Varying a minibinder against a Yersinia nucleosidase

The target is 5'-methylthioadenosine/S-adenosylhomocysteine nucleosidase from Yersinia pseudotuberculosis serotype O:3.

Target sequence: MKVGIIGAMEEEVTLLRDRIENRQTLARAGCEIYTGQLNGIDVALLKSGIGKVAAAMGTTLLLEHCQPDLVINTGSAGGLASSLKVGDIVVSNEVRYHDADVTAFGYEPGQMAGCPAAFVADEDLIALAENCIQQLKLNAVRGLICSGDAFINGAEPLARIRAAFPTVAAVEMEAAAIGHVCYLFNTPFVVVRAISDVADQASHLSFEEFLVVAAKQSTLMIEAMLTTLAQRG

Starting binder: SLELFIELIEVLQDFLKDYYKDSKLAEGDPEALDEMARILRKFAKVFNKAVDSEDDDEVEDYIEELGDIREEFQDYAREWKKRAGQ

Predicted complex (target, then binder):
């Protein structure tokens, strides 16, 4: 079994990368892929860069070059569900673009032409993440994660997103692109991210100051999930 | 230890609850918002040292220091509310 792990930023991947045994690095098109073993399982860890294009290009490279059996997206997110606080975990049941609009042609908000309305996360991977949350005694929400090429800060952008996606739990900038590519490759995926900032607050200050703790929380989750997968396998 | 790390997250979440409540009340007072942000950055600096520490005794000392910074914020917010008629 080989697990693909995707983070956008150095801060989101460095703790995992440093723990990969027999690590080899492929650098291509601004992406870095680190391969080896972590917690007794084969991994391919991608640092993709920020945003939809970087994530889609990096995920395609990861899937073609490494052929992982599954993908886990790690990193940080802005919390929108009322129970989410900085340091808490969000797990995707599905991902959508919040900045795609083809509704003039009868598509749903966020639905790209020729695509399903949402990219659905794998139920077994969701169950794995939830079991690890319980074992680690973490606070978490399972729900919709929405992606777009904007850092969401302030009441007006949040109101537009909540109006179009009333059940949204969190926002970030890569997950829907990753889910989209995984859908096209028939590769199971899940998003497991930690909250660095919360809705209707000064999100950029919280993001700057607490990105490191969000990265540590998401890394803790990924490591627990890998240990469990290795035991099953 | 995982127990101390969970406590550290709760300490952060408690401070941020105070911070967001009082900074929202102080919207329209740039001097107050600047001071509140200064205290937030002071808190964050100590918090990130605690997150990086592998020594439980050191983390416990940081948690106490974080409590002191939260009191500094509460004291400032209380004085500001008196001046602003809040």
């Amino acid at each position: 079994m080989k697990v693909g792990i995707i983070g956008a930023m150095e801060e989101e991947v460095t703790l995992l990368r440093d723990r990969i045994e027999n690590r080899q690095t492929l650098a291509r098109a601004g992406c870095e892929i680190y391969t080896g073993q972590l917690n007794g399982i084969d991994v391919a860890l991608l640092k993709s860069g920020i945003g939809k294009v970087a994530a889609a290009m990096g995920t395609t490279l990861l899937l073609e070059h490494c052929q992982p059996d599954l993908v886990i997206n790690t990193g940080s997110a802005g919390g929108l569900a009322s129970s989410l606080k900085v340091g808490d975990i969000v797990v995707s049941n599905e991902v959508r673009y919040h900045d795609a609009d083809v509704t003039a042609f009868g598509y749903e908000p966020g639905q790209m032409a020729g695509c399903p309305a949402a990219f659905v996360a794998d139920e077994d991977l969701i169950a794995l993440a939830e079991n690890c949350i319980q074992q680690l005694k973490l606070n978490a929400v399972r729900g919709l994660i929405c992606s777009g090429d904007a850092f969401i800060n302030g009441a007006e952008p949040l109101a537009r997103i909540r109006a179009a996606f009333p059940t949204v739990a969190a926002v970030e900038m890569e997950a829907a692109a990753i889910g989209h590519v995984c859908y096209l490759f028939n590769t199971p995926f899940v998003v497991v991210r930690a909250i660095s900032d919360v809705a209707d607050q000064a999100s950029h200050l919280s993001f700057e100051e607490f990105l490191v703790v969000a990265a540590k929380q998401s890394t803790l989750m990924i490591e627990a999930m890998l240990t469990t997968l290795a035991q099953r396998g | 230890s995982l127990e101390l790390f969970i406590e550290l997250i709760e300490v952060l979440q408690d401070f941020l609850k105070d911070y967001y409540k009082d900074s929202k009340l102080a919207e329209g007072d740039p001097e107050a918002l600047d001071e509140m942000a200064r205290i937030l950055r002071k808190f964050a600096k100590v918090f990130n040292k605690a997150v990086d520490s592998e020594d439980d005794d050191e983390v416990e000392d940081y948690i106490e220091e974080l409590g002191d910074i939260r009191e500094e914020f509460q004291d400032y917010a209380r004085e500001w509310k008196k001046r602003a008629g809040q």

Every structure and outcome here is a computed view of the interface, not a laboratory measurement.

Is a gain, a loss or no change predicted from I9V/Q13Y? A large loss against the starting design, our initial baseline. The binder's Ile9 only grazes the target, but its Gln13 rests against target Lys85 and hydrogen-bonds to Asp88 and the backbone of Val86. The variant cannot be placed reliably. Losing those bonds is the likelier cause, though the two substitutions are not separated.

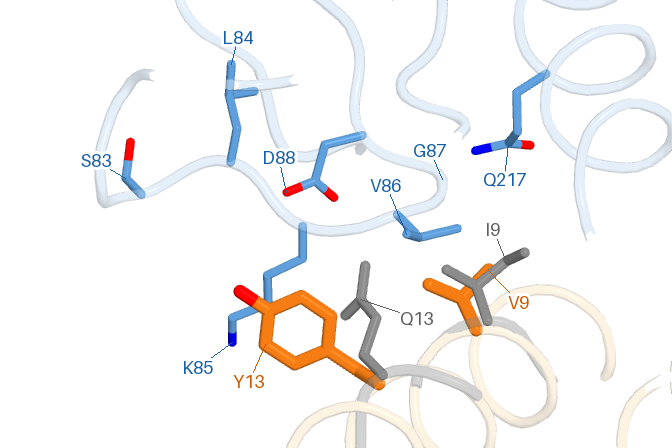
I9V/Q13Y laid onto the baseline pose, with old side chains gray, new ones orange, and target residues including Lys85, Val86 and Asp88 blue. Throughout, dashed lines are the polar contacts of just the one model drawn; the discussion ignores those that don't recur across predictions.

What's the modelled binding outcome of F47E? An improvement, and it joins the baseline. Phe47, on the binder's second helix, lies against target Phe210 and Val213, which glutamate hardly reaches. Elsewhere, binder Arg41 meets target Leu205, and binder Tyr20 loses its hydrogen bond to target Ser206. These contacts do not readily explain the gain.

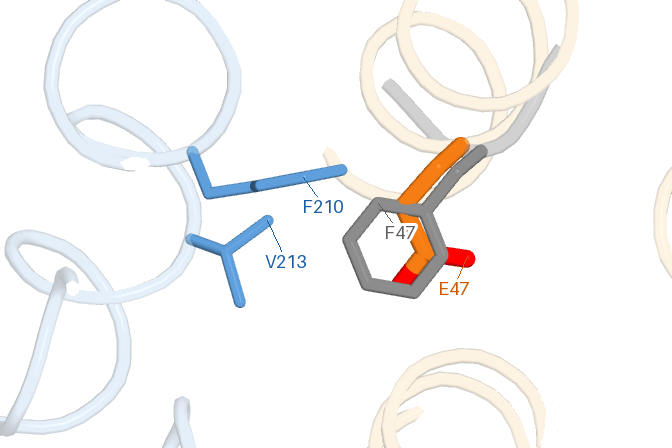
F47E beside target Phe210 and Val213.

What does F5D do to predicted target engagement? It weakens it greatly. Phe5, on the binder's first helix, sits against Lys216, Gln217 and Leu220 of a target helix, and with aspartate no convincing complex forms. A charged group may be costly to pull out of water here, even with a lysine nearby.

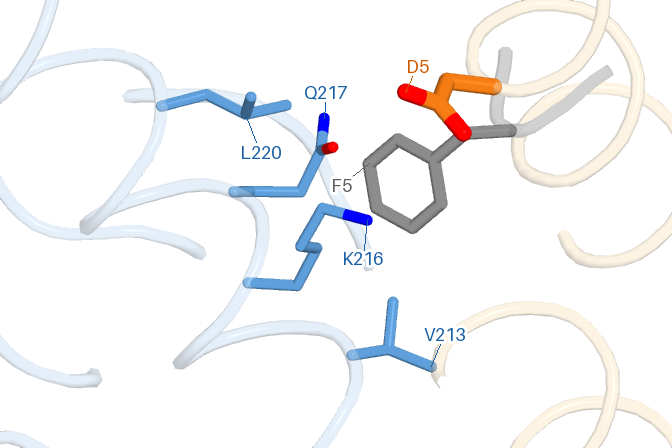
F5D near target Lys216, Gln217 and Leu220.

With L40I/A44V, would the binder be expected to hold on more firmly? No, less firmly. In the baseline's second helix, Leu40 touches target Leu205, and Ala44 fits against target Glu209 and Phe210. The variant shifts, bringing its Ile40 onto target Phe210, Val212 and Val213 and leaving its Val44 with little contact. Both new side chains branch close to the backbone, which may spoil the fit.

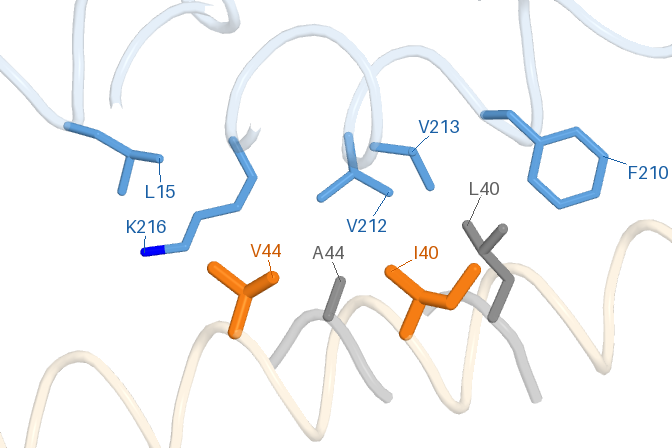
L40I/A44V with the old binder laid onto the new pose, near target Phe210, Val212 and Val213.

Would leaving out N48Y mean missing a better predicted binder? No, modelled binding declines sharply. Asn48, on the binder's second helix, hydrogen-bonds to the backbone of target Glu209, whereas tyrosine leans on target Val212. The missing bond need not be the cause, since the ring may simply be too large for this spot.

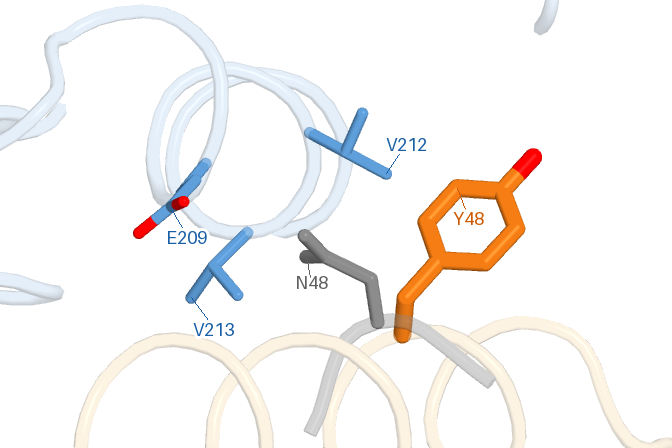
N48Y beside target Glu209 and Val212.

Does R41P make the computed association less stable? Yes, much less. The binder's Arg41 contacts target Leu205, while proline meets target Glu209 instead. That exchange probably matters less than the backbone: proline lacks the amide hydrogen a helix relies on, and here it sits within the second helix.

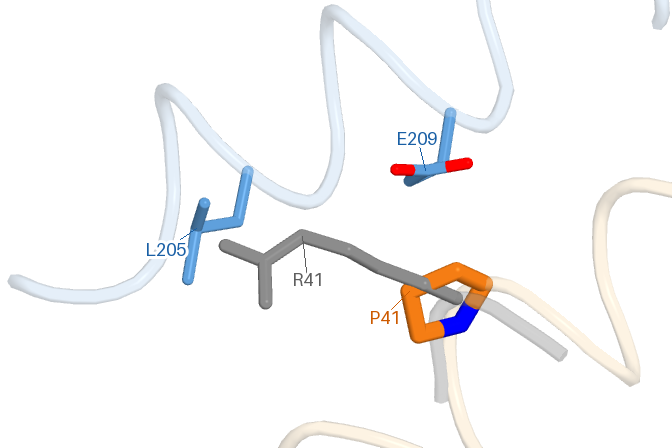
R41P with target Leu205 and Glu209.

Does F5N bring a predicted gain, a loss or no change? A gain, so the baseline becomes F5N/F47E. The binder trades its ring's contacts with target Lys216, Gln217 and Leu220 for a hydrogen bond to Gln217. Its Leu2, Ile6 and Ile9 also settle against target Leu136, Lys137 and Gln217, respectively. Asparagine is about the size of aspartate, which suggests that being neutral and able to donate a hydrogen bond makes the difference.

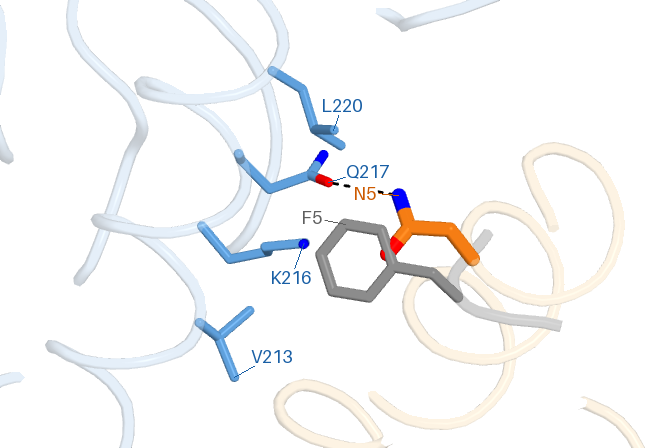
F5N among target Lys216, Gln217 and Leu220.

What binding outcome is computed for L40I/V51E? A large reduction. Binder Leu40 rests on target Leu205 and Glu209, and binder Val51 on target Lys216, but the variant finds no dependable position. Glutamate near a lysine sounds attractive, yet opposite charges do not guarantee a fit. L40I has now appeared in two losing pairs, neither of which isolates it.

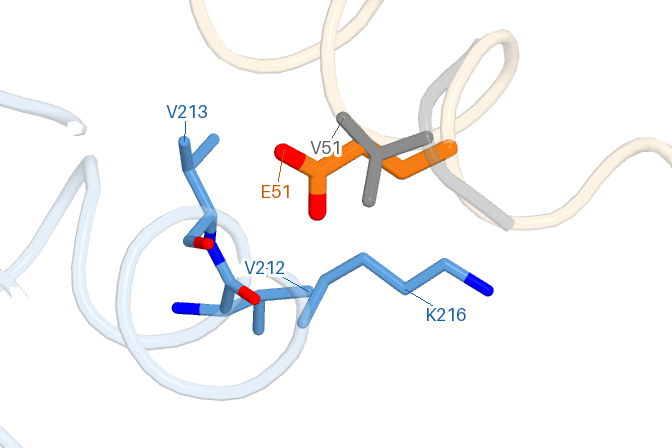
V51E laid onto the baseline pose, near target Val212, Val213 and Lys216.

What is the predicted consequence of K17D/A37N for engagement? It gets stronger, and both substitutions enter the baseline. On the binder's first helix, Lys17 has no lasting partner, while Asp17 forms a salt bridge with target Lys85. On the second, Asn37 reaches target Leu205, which alanine only brushes. Complementary charge and closer packing could each help, and this step cannot divide the credit.

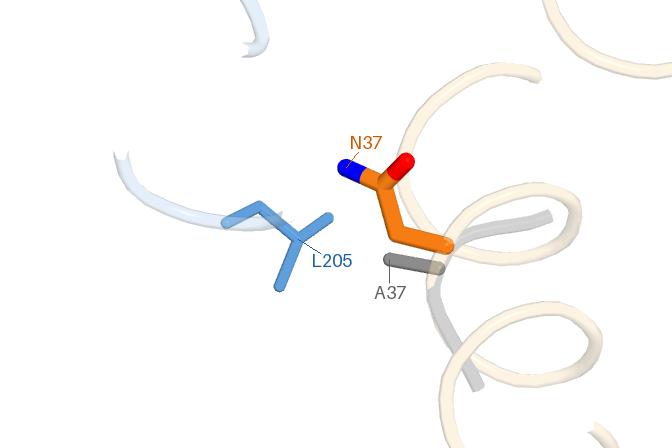
A37N beside target Leu205.

Would Q13F give the binder a firmer modelled hold? No, a far weaker one. Phenylalanine cannot reproduce the hydrogen bonds from binder Gln13 to target Asp88 and the Val86 backbone, and the binder's placement becomes uncertain. The ring may both crowd the site and leave those polar groups without a partner.

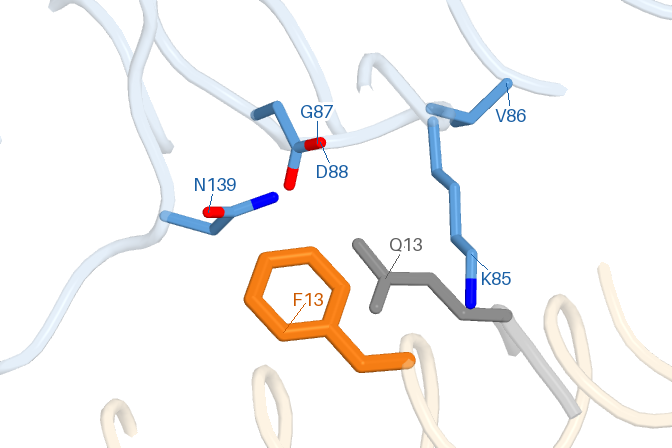
Q13F near target Lys85, Val86 and Asp88.

If A44Y were left off the panel, would a better binder be missed? No, predicted binding falls steeply. The binder's Ala44 tucks its methyl group against target Glu209 and Phe210, and with tyrosine there is no trustworthy bound arrangement. The surfaces probably approach too closely here to admit a ring.

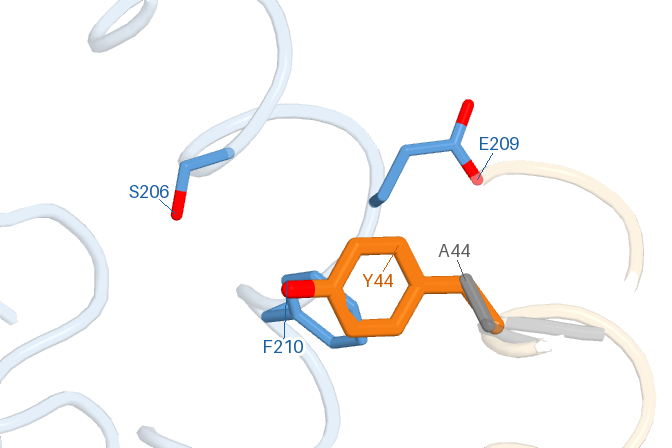
A44Y laid onto the baseline pose, with target Ser206, Glu209 and Phe210.

Is the modelled association less stable with L2R/E47R? Yes, by a wide margin. Binder Leu2 makes a hydrophobic contact with target Leu136, and binder Glu47 skims target Val213. With both arginines, the complex is too uncertain to read. Added positive charge may suit this lysine-bearing surface poorly, but either substitution could be responsible.

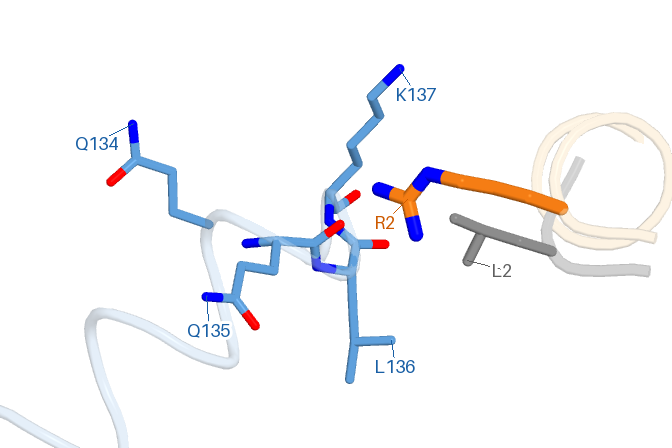
L2R laid onto the baseline pose, near target Leu136 and Lys137.

Gain, loss or no change in the prediction for Y20R/N48T? Essentially no change, so the baseline stays. Binder position 20 swaps packing against target Val198 for a salt bridge with target Asp200. Position 48 swaps its hydrogen bond to the target's Glu209 backbone for contact with Val212, and binder Leu12 leaves target Val213. The substitutions could each be harmless, or they could cancel out.

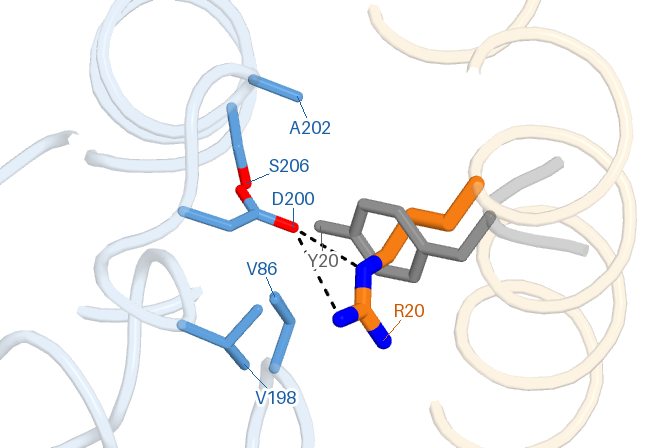
Y20R with target Val198 and Asp200.

What's the expected binding outcome of L2P? No meaningful shift, and it is not carried forward. The contact between binder Leu2 and target Leu136 disappears, so it seems dispensable. Proline is probably easier to accommodate here than at position 41 because a helix's first turn does not need its amide hydrogens for helical bonding.

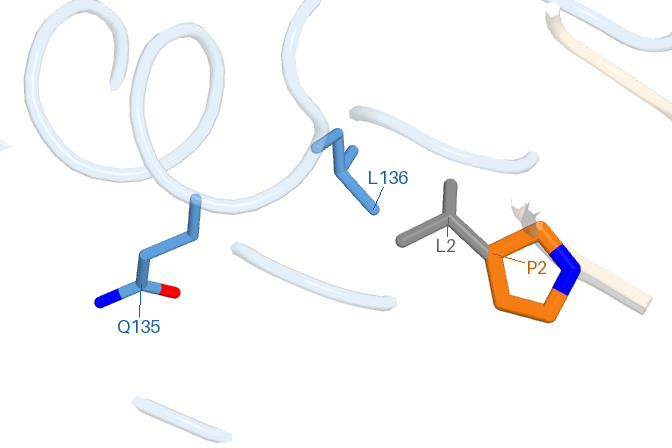
L2P beside target Gln135 and Leu136.

How is I6R predicted to affect engagement? Hardly at all, and the baseline keeps Ile6. Either binder side chain lies against target Lys137. Arginine adds a hydrogen bond to the backbone of target Leu136 but brings its positive charge close to that lysine, so repulsion may offset the new bond.

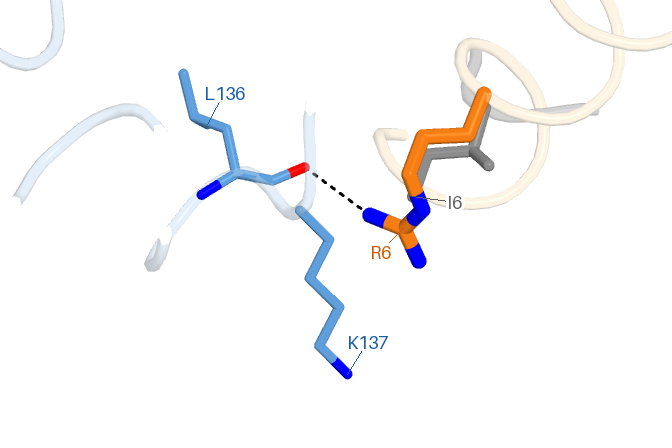
I6R beside target Leu136 and Lys137.

Would a binder carrying L12F/N48V be predicted to grip more firmly? No, far less firmly. Leu12, on the binder's first helix, nestles against target Phe210 and Val213, and binder Asn48 bonds to the target's Glu209 backbone. The variant has no well-defined placement. Phenylalanine may overfill the hydrophobic patch, and valine's side chain cannot hydrogen-bond, but their separate effects are unknown.

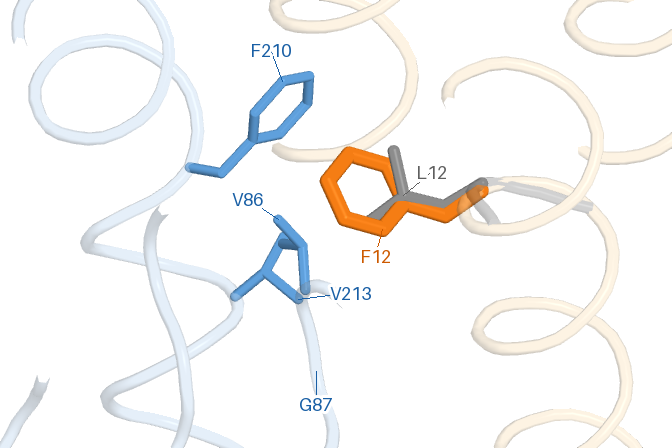
L12F laid onto the baseline pose, near target Val86, Phe210 and Val213.

Would skipping Q13A mean overlooking a better binder? No, computed binding drops heavily. Alanine loses the hydrogen bonds to target Val86 and Asp88 and scarcely reaches Lys85. A new contact from binder Leu12 to target Val86 does not compensate. Since a small replacement fails as the rings do, glutamine's own interactions appear to be what matters.

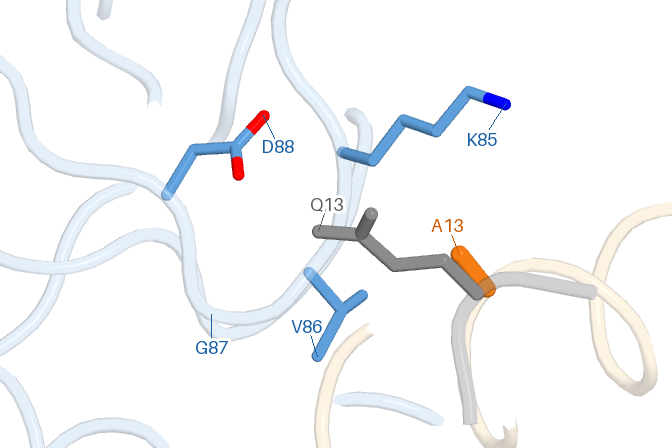
Q13A near target Lys85, Val86 and Asp88.

Does Y20R alone make the predicted association less stable? No, stability is about the same, and the baseline stands. Here binder Arg20 lies against target Val198, as tyrosine does, without the Asp200 salt bridge. Set beside Y20R/N48T, this step suggests that threonine at binder position 48 is roughly neutral too.

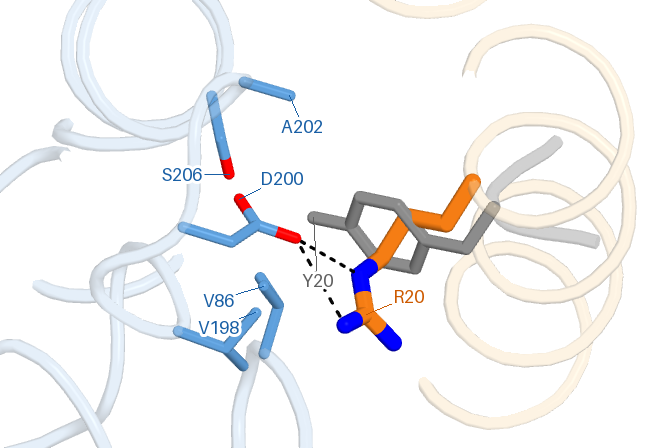
Y20R alone, with target Val198 and Asp200.

The best design overall is F5N/K17D/A37N/F47E, which is predicted to be far better than the start and has a confidently modelled interface.

Final binder: SLELNIELIEVLQDFLDDYYKDSKLAEGDPEALDEMNRILRKFAKVENKAVDSEDDDEVEDYIEELGDIREEFQDYAREWKKRAGQ

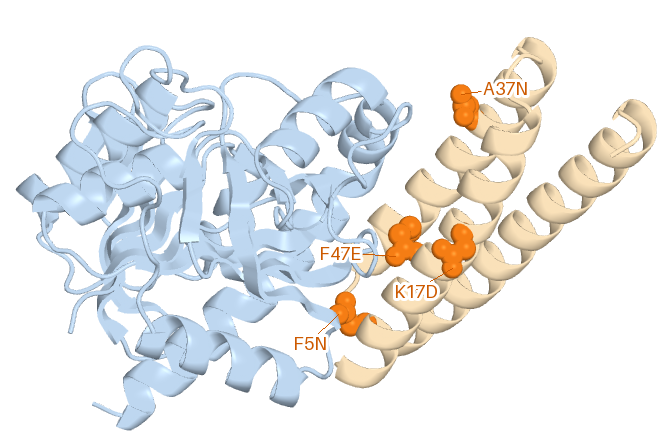
The final complex, with the target pale blue, the binder pale orange and the side chains of F5N/K17D/A37N/F47E as orange spheres.

The predictions most clearly favor glutamine at binder position 13, bonded to target Asp88 and the Val86 backbone. Nearby, binder Leu12 and Leu16 cover the hydrophobic surface formed by target Val86, Phe210 and Val213, although Leu16 is never varied. On the binder's second helix, they favor a small alanine at 44 and keeping Leu40 and Val51, with the evidence for those last two coming only from paired substitutions.

Around that core, the predictions prefer neutral asparagine at binder position 5, facing target Gln217, and glutamate over phenylalanine at 47. They also favor the binder's Asp17 and Asn37 together, facing target Lys85 and Leu205. Binder positions 2, 6 and 20 tolerate the single substitutions tried. The things to avoid are replacing Gln13, putting aspartate at 5, placing tyrosine at 44 or 48, and interrupting the second helix with proline at 41.